This site on the cytidyltransferase-like domain-containing protein asks a binder to cover nonpolar side chains without stranding the polar groups among them. Leucine, methionine, proline and tyrosine lie beside histidines, lysines and asparagines, spread over helices and loops. All effects on binding described here, like the structures themselves, were predicted by a model rather than measured in a laboratory.

Target sequence: MTKVMLFGTFDILHPGHEYVFKQARRYGDHLTVVIARDATVLKIKKHCPVNSEKERVKNLKKTGLVNKVVLGNLGDKLVVVKKAKPNIIVLGYDQNNFIDELRAEFPKIKIVRLKSYYPKKYKSSLMTNYEKNSATHRHHQ

Starting design, a 70-residue, three-helix minibinder: SPFDFKPFFEELEFVAPPYFMAVEDNPELVKRLNKLRKEFQKNPSHELIMKIFKLFNEMDAYIEEKERRQ

The two are predicted to dock like this:
Amino acid sequence: MTKVMLFGTFDILHPGHEYVFKQARRYGDHLTVVIARDATVLKIKKHCPVNSEKERVKNLKKTGLVNKVVLGNLGDKLVVVKKAKPNIIVLGYDQNNFIDELRAEFPKIKIVRLKSYYPKKYKSSLMTNYEKNSATHRHHQ
Amino acid sequence: SPFDFKPFFEELEFVAPPYFMAVEDNPELVKRLNKLRKEFQKNPSHELIMKIFKLFNEMDAYIEEKERRQ
Repeated sequence: MTKVMLFGTFDILHPGHEYVFKQARRYGDHLTVVIARDATVLKIKKHCPVNSEKERVKNLKKTGLVNKVVLGNLGDKLVVVKKAKPNIIVLGYDQNNFIDELRAEFPKIKIVRLKSYYPKKYKSSLMTNYEKNSATHRHHQ
Repeated sequence: SPFDFKPFFEELEFVAPPYFMAVEDNPELVKRLNKLRKEFQKNPSHELIMKIFKLFNEMDAYIEEKERRQ
């Protein structure tokens, strides 16, 4: 069993989160998601989440997309890592300041960075393909 | 014969995730895209496609504004 862990707020669940979970599962068969506490989100992002930490846990569990959901720690973020002992931690592109701390404390844990990509190009392709399909359909009517 | 919306929906499911990630700090935009996606999946239409593109254009503007502030 390869244990994978990732971190985030996961406030209003959306397909971007589903994509992240799918990518993380490519690295292991047990996925634990650590949900940021309300206070942590307020401190870092300067606004409250729409959903409370209890609601965010409940909503993510209901999706069935992940094996385990836990709340993060208010103080030492590493407590959940020490307890769960994951083989792999998956970090988003923008989680740079956490990576150095993880490498220092857990040199044997593999760290995987998820790629980000710019959506505007793909929107343009989507429109072009739709316009072509619409033109073809009208022609064959 | 009716228009086949399946190719659009399949490609949309590839395009939408990075938009959601790029605007997730704006819950209003996230909720609007989720609503349009669910409506399209249930009752696809050309009108809903145009609404989705209009929203994507709005999201592009929001993303561009954030990048200027960095």

Each round altered the best design so far, called the template.

## Round 1: Leu12Asn

Binder Leu12, in helix 1, only grazed target Leu126. For the Leu12Asn variant, predicted binding was far worse. No reliable pose emerged. So marginal a contact does not explain this, though asparagine may have destabilized the helix.

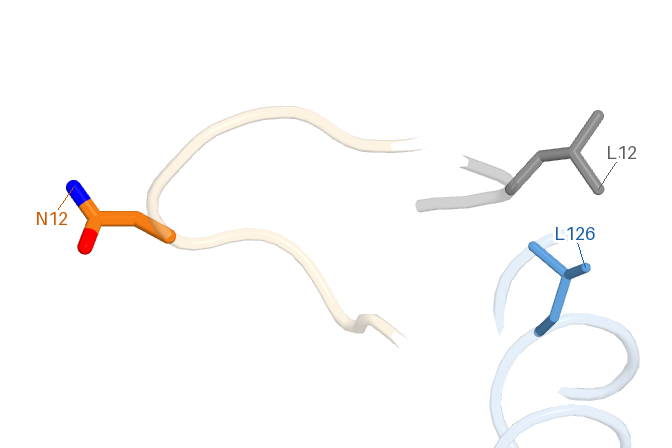
Leu12Asn overlaid on the template's pose, with the old side chain gray, the new one orange and target Leu126 blue. In every panel, a dashed line is a polar contact in that particular model; some don't hold up in repeat predictions, and the text doesn't count them.

## Round 2: Glu11Leu

Binder Glu11, in helix 1, lay against target Leu126 and hydrogen-bonded to its backbone and to target Asn129. Per the model, Glu11Leu probably lowered affinity sharply. Leucine still touched those residues, but its side chain cannot hydrogen-bond, which likely explains the loss.

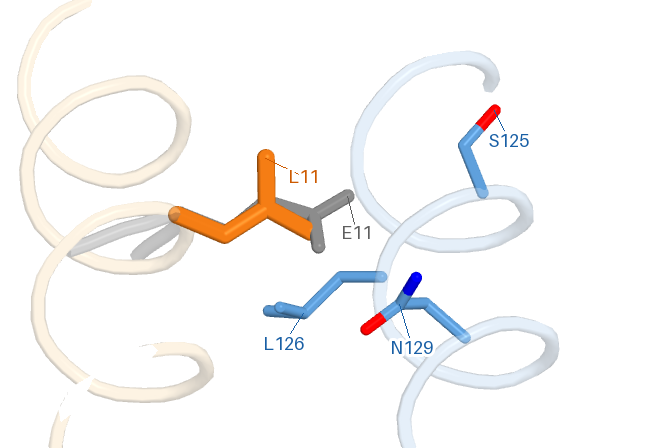
Glu11Leu beside target Ser125, Leu126 and Asn129.

## Round 3: Phe8Tyr and Phe56Thr

Binder Phe8, in helix 1, rested on target Leu126 and Tyr130, and Phe56, in helix 3, on target Lys123. Computationally, the binder carrying both substitutions bound far less favorably than the template. Tyr8 added hydrogen bonds to the target's Asn133 and Asn129 backbone, and Thr56 to its Lys123. However, binder Glu11 lost its hydrogen bonds, so the new bonds may have displaced more valuable ones.

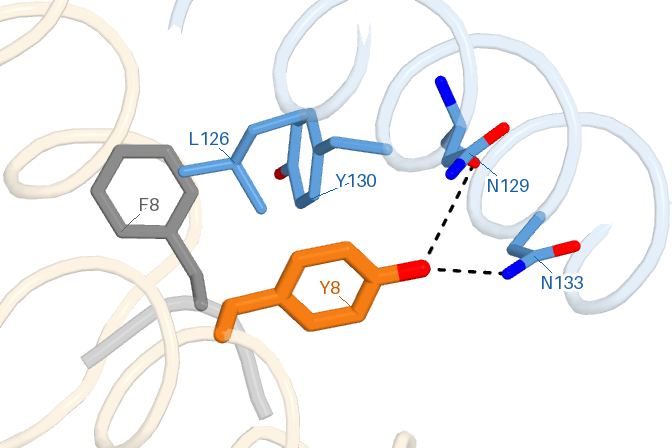
Phe8Tyr among target Leu126, Asn129, Tyr130 and Asn133.

## Round 4: Asn57Tyr

Binder Asn57, in helix 3, hydrogen-bonded to target Lys123. The Asn57Tyr variant was predicted to bind worse. Tyrosine leaned on target Met127 instead, and binder Phe53 traded target Lys123 for Tyr130. The added packing apparently did not make up for leaving the lysine.

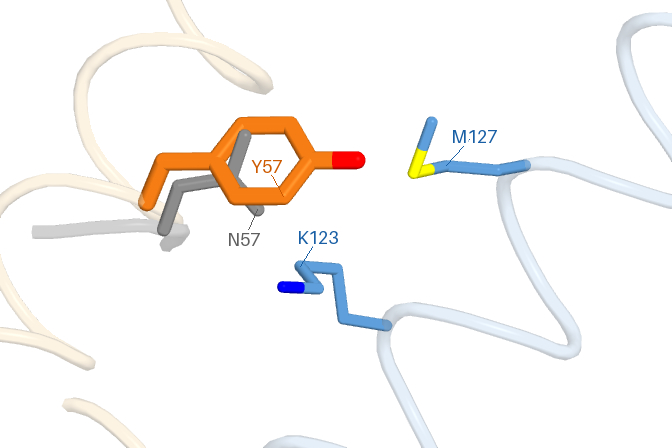
Asn57Tyr beside target Lys123 and Met127.

## Round 5: Glu11Leu and Glu24Phe

Binder Glu11 hydrogen-bonded to target Leu126 and Asn129, and Glu24, in the loop after helix 1, to target His14 and His17. According to the model, replacing both probably weakened affinity greatly. The binder could not be placed with confidence, plausibly because polar anchors were removed from separate parts of the site. Glu11Leu had already fared badly alone, leaving the effect of Glu24Phe unknown.

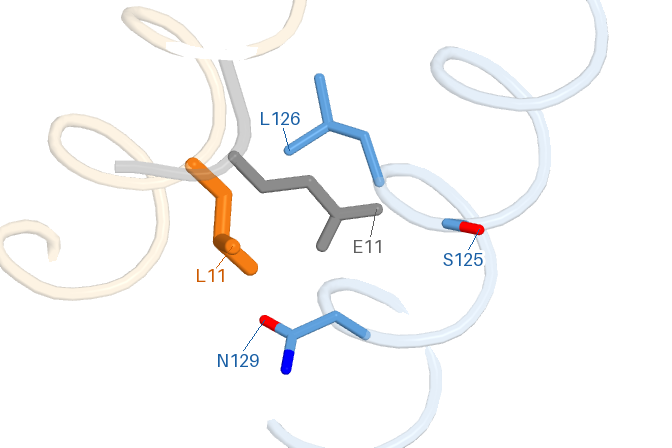
Glu11Leu with target Ser125, Leu126 and Asn129.

## Round 6: Leu12Tyr and Pro27Ile

Binder Leu12 brushed target Leu126, while Pro27, in helix 2, sat against target Ile12 and Val50. In the computation, the double variant bound more favorably than the template and replaced it. The new residues kept the same partners, and binder Val15 took over from Phe53 in touching target Lys123. Isoleucine may have fitted the aliphatic patch better, but neither substitution was tested alone.

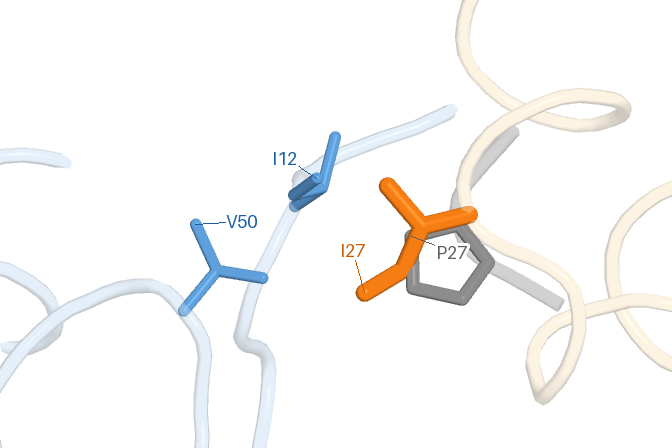
Pro27Ile beside target Ile12 and Val50.

## Round 7: Phe8Tyr

Binder Phe8, lying on target Leu126 and Tyr130, was now changed alone. For the Phe8Tyr variant, modelled binding was worse. Tyrosine kept that packing and hydrogen-bonded to target Asn133, but binder Glu11 lost its hydrogen bonds and Val15 left target Leu126. The same losses occurred in round 3, suggesting that accommodating the hydroxyl disturbed helix 1.

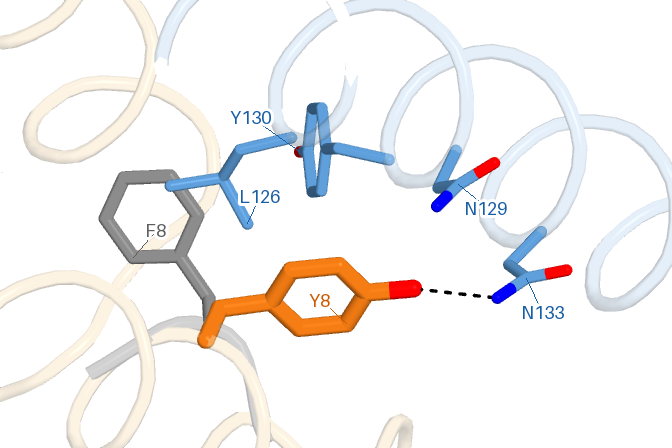
Phe8Tyr with target Leu126, Asn129, Tyr130 and Asn133.

## Round 8: Asp60Tyr

Binder Asp60, in helix 3, touched target Lys120 and formed a salt bridge with target Lys123. The model indicated that Asp60Tyr probably cut affinity severely. Tyrosine retained only the Lys120 contact, the pose shifted, and binder Ser1 lost its hydrogen bonds to target His137 and Gln141. The negative charge had likely helped hold the binder in position.

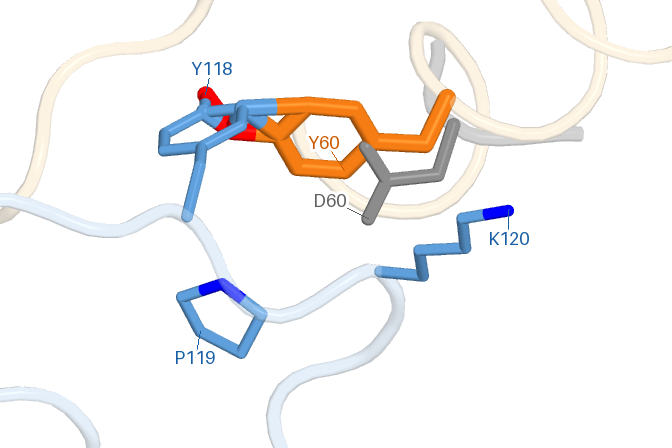
Asp60Tyr near target Tyr118, Pro119 and Lys120, with the template overlaid on the new pose.

## Round 9: Phe8Gln and Ile63Val

Binder Phe8 covered target Leu126 and Tyr130, whereas Ile63, in helix 3, had no consistent target partner. Computationally, the binder with both substitutions compared very unfavorably with the template. Its placement was uncertain. Losing the aromatic ring is a plausible cause, though Ile63Val could also have affected the fold.

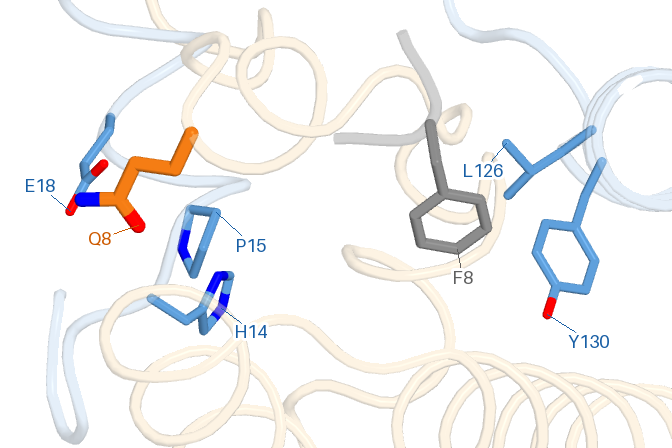
Phe8Gln overlaid on the template's pose, with target His14, Pro15, Glu18, Leu126 and Tyr130.

## Round 10: Asn34Met

Binder Asn34, in helix 2, hydrogen-bonded to the backbone of target Leu13. The Asn34Met variant was predicted to bind better and became the template. Methionine settled against target His14, and binder Met21 and Phe53 reached target His17 and Lys123, respectively, while some packing on target Ile12 and Pro15 was lost. A flexible nonpolar chain against the histidine ring was apparently worth more than the hydrogen bond.

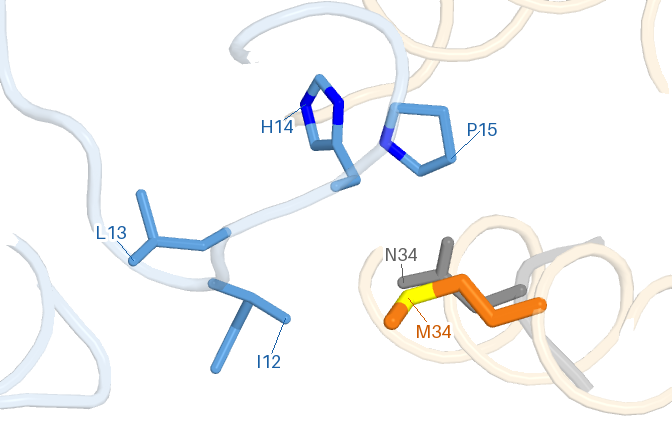
Asn34Met beside target Ile12, Leu13, His14 and Pro15.

## Round 11: Pro2Leu and Phe20Leu

Binder Pro2, in the N-terminal loop, skimmed target His137, and Phe20, in helix 1, covered target His14 and Pro15. Per the model, the pair of substitutions probably lowered affinity. The leucines kept those partners, but binder Phe14 lost its packing and backbone hydrogen bond with target Tyr117, and Val15 left target Lys123. Helix 1 may have sat differently, though neither change could be singled out.

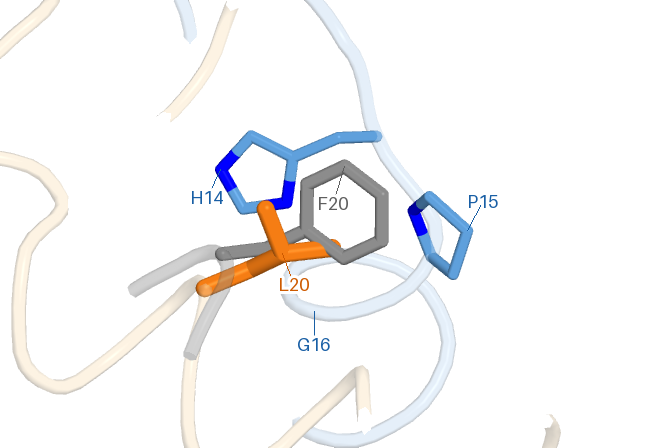
Phe20Leu beside target His14, Pro15 and Gly16.

## Round 12: Phe20Ile

Binder Phe20, on target His14 and Pro15, was next replaced alone. The binder carrying Phe20Ile was computed to bind much less favorably than the template. Isoleucine kept those contacts and added target Gly16, yet the losses at binder Phe14 and Val15 recurred. A flat ring probably suited this surface better than a branched aliphatic chain.

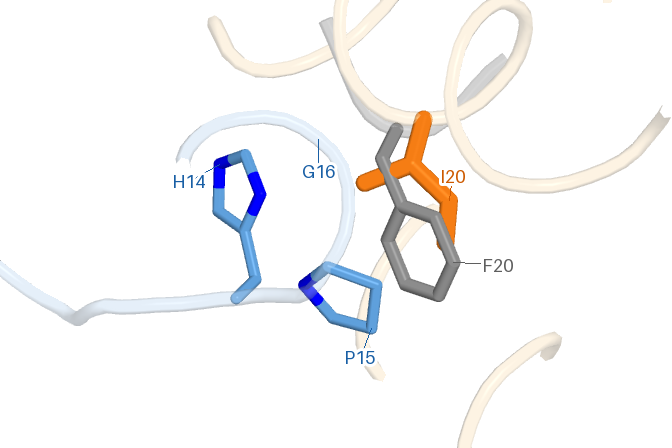
Phe20Ile beside target His14, Pro15 and Gly16.

## Round 13: Met34Glu and His46Glu

Binder Met34 lay on target His14, while His46, in helix 3, touched and hydrogen-bonded to target Tyr130. For this double variant, the predicted interface was far weaker. Glu34 moved to target Pro15, and Glu46 kept the Tyr130 contacts while hydrogen-bonding to target Ser134. Binder Phe14 and Val15 again lost contacts. The cost of partly burying new charges may have outweighed the added bond.

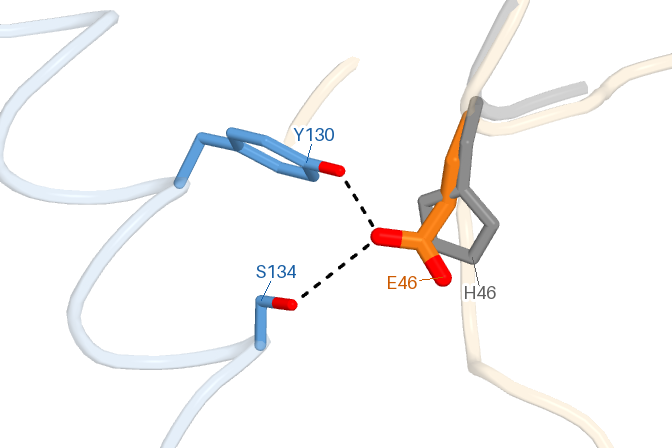
His46Glu beside target Tyr130 and Ser134.

## Round 14: Met34Glu

This round changed only binder Met34, the partner of target His14. In the model, Met34Glu probably reduced affinity. Glutamate left His14 and scarcely reached target Pro15, consistent with a preference for nonpolar packing here. The milder decline suggested that His46Glu had contributed to the previous result.

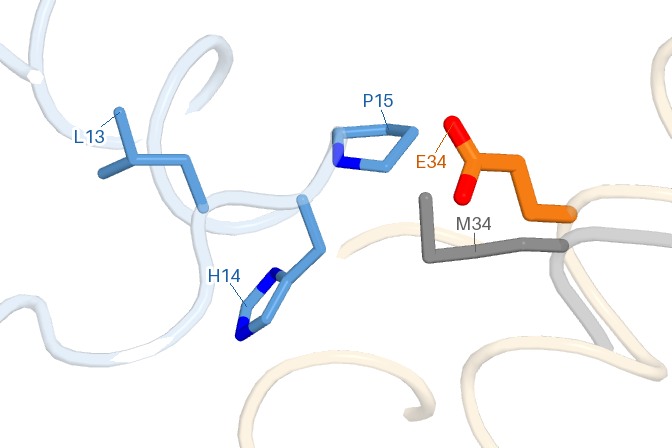
Met34Glu beside target Leu13, His14 and Pro15.

## Round 15: Asp60Gly

Binder Asp60 lay against target Lys120 and paired with the charge of target Lys123. Computationally, the Asp60Gly binder bound far less favorably than the template. No dependable pose was found. Glycine can loosen a helix, but since tyrosine also fared badly, the missing salt bridge was the likelier shared cause.

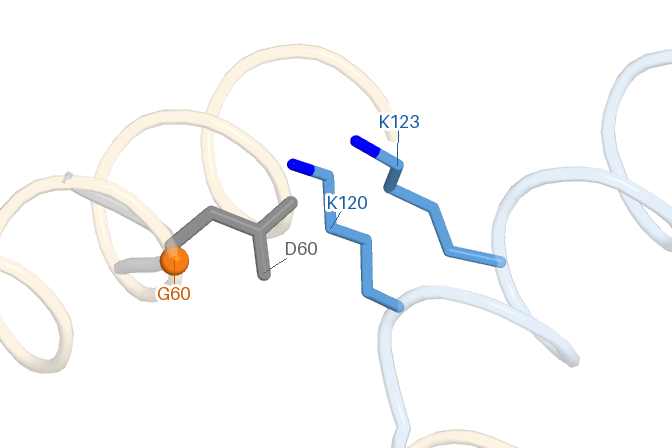
Asp60Gly overlaid on the template's pose, with target Lys120 and Lys123.

## Round 16: Tyr19Trp

Binder Tyr19, in helix 1, rested on target Pro119 and Lys123. For the Tyr19Trp variant, expected binding was much worse. Tryptophan kept those partners, but binder Phe14 left target Tyr117 and Val15 left target Lys123. The larger ring may have displaced helix 1, although the same losses had accompanied unrelated substitutions.

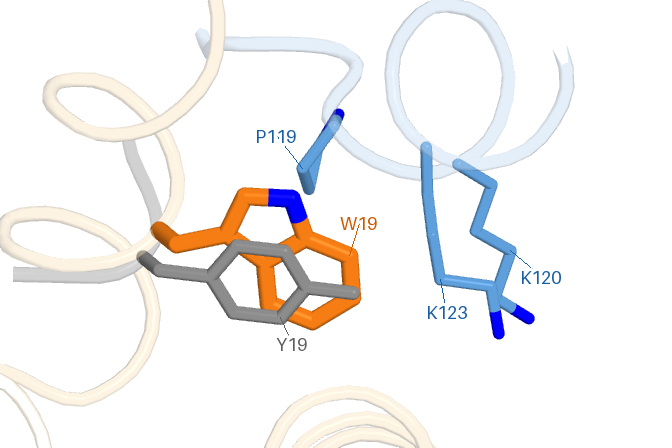
Tyr19Trp beside target Pro119, Lys120 and Lys123.

## What the predictions favored

The best design came from round 10 and carried Leu12Tyr, Pro27Ile and Asn34Met. It was predicted to bind far better than the start, with a confidently modelled interface.

Final sequence: SPFDFKPFFEEYEFVAPPYFMAVEDNIELVKRLMKLRKEFQKNPSHELIMKIFKLFNEMDAYIEEKERRQ

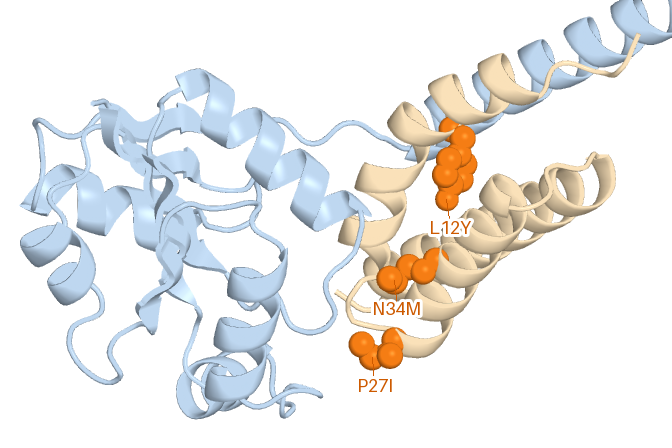
The final complex, with the target pale blue, the binder pale orange and the Leu12Tyr, Pro27Ile and Asn34Met side chains as orange spheres.

The predictions favored nonpolar cover around target His14 and Pro15, with phenylalanine at binder position 20 and methionine at 34. Binder Ile27, against target Ile12 and Val50, was favored jointly with binder Tyr12. Elsewhere, ring identity mattered: phenylalanine was preferred at position 8, against target Leu126 and Tyr130, and tyrosine at 19, against target Pro119 and Lys123.

They also favored specific polar partners: binder Glu11 for the target's Leu126 backbone and Asn129, and binder Asn57 and Asp60 for target Lys123. They disfavored removing these anchors, placing asparagine at position 12 or glutamate at 34, enlarging the ring at 19, and gaining a hydrogen bond at 8 at the expense of those made by Glu11.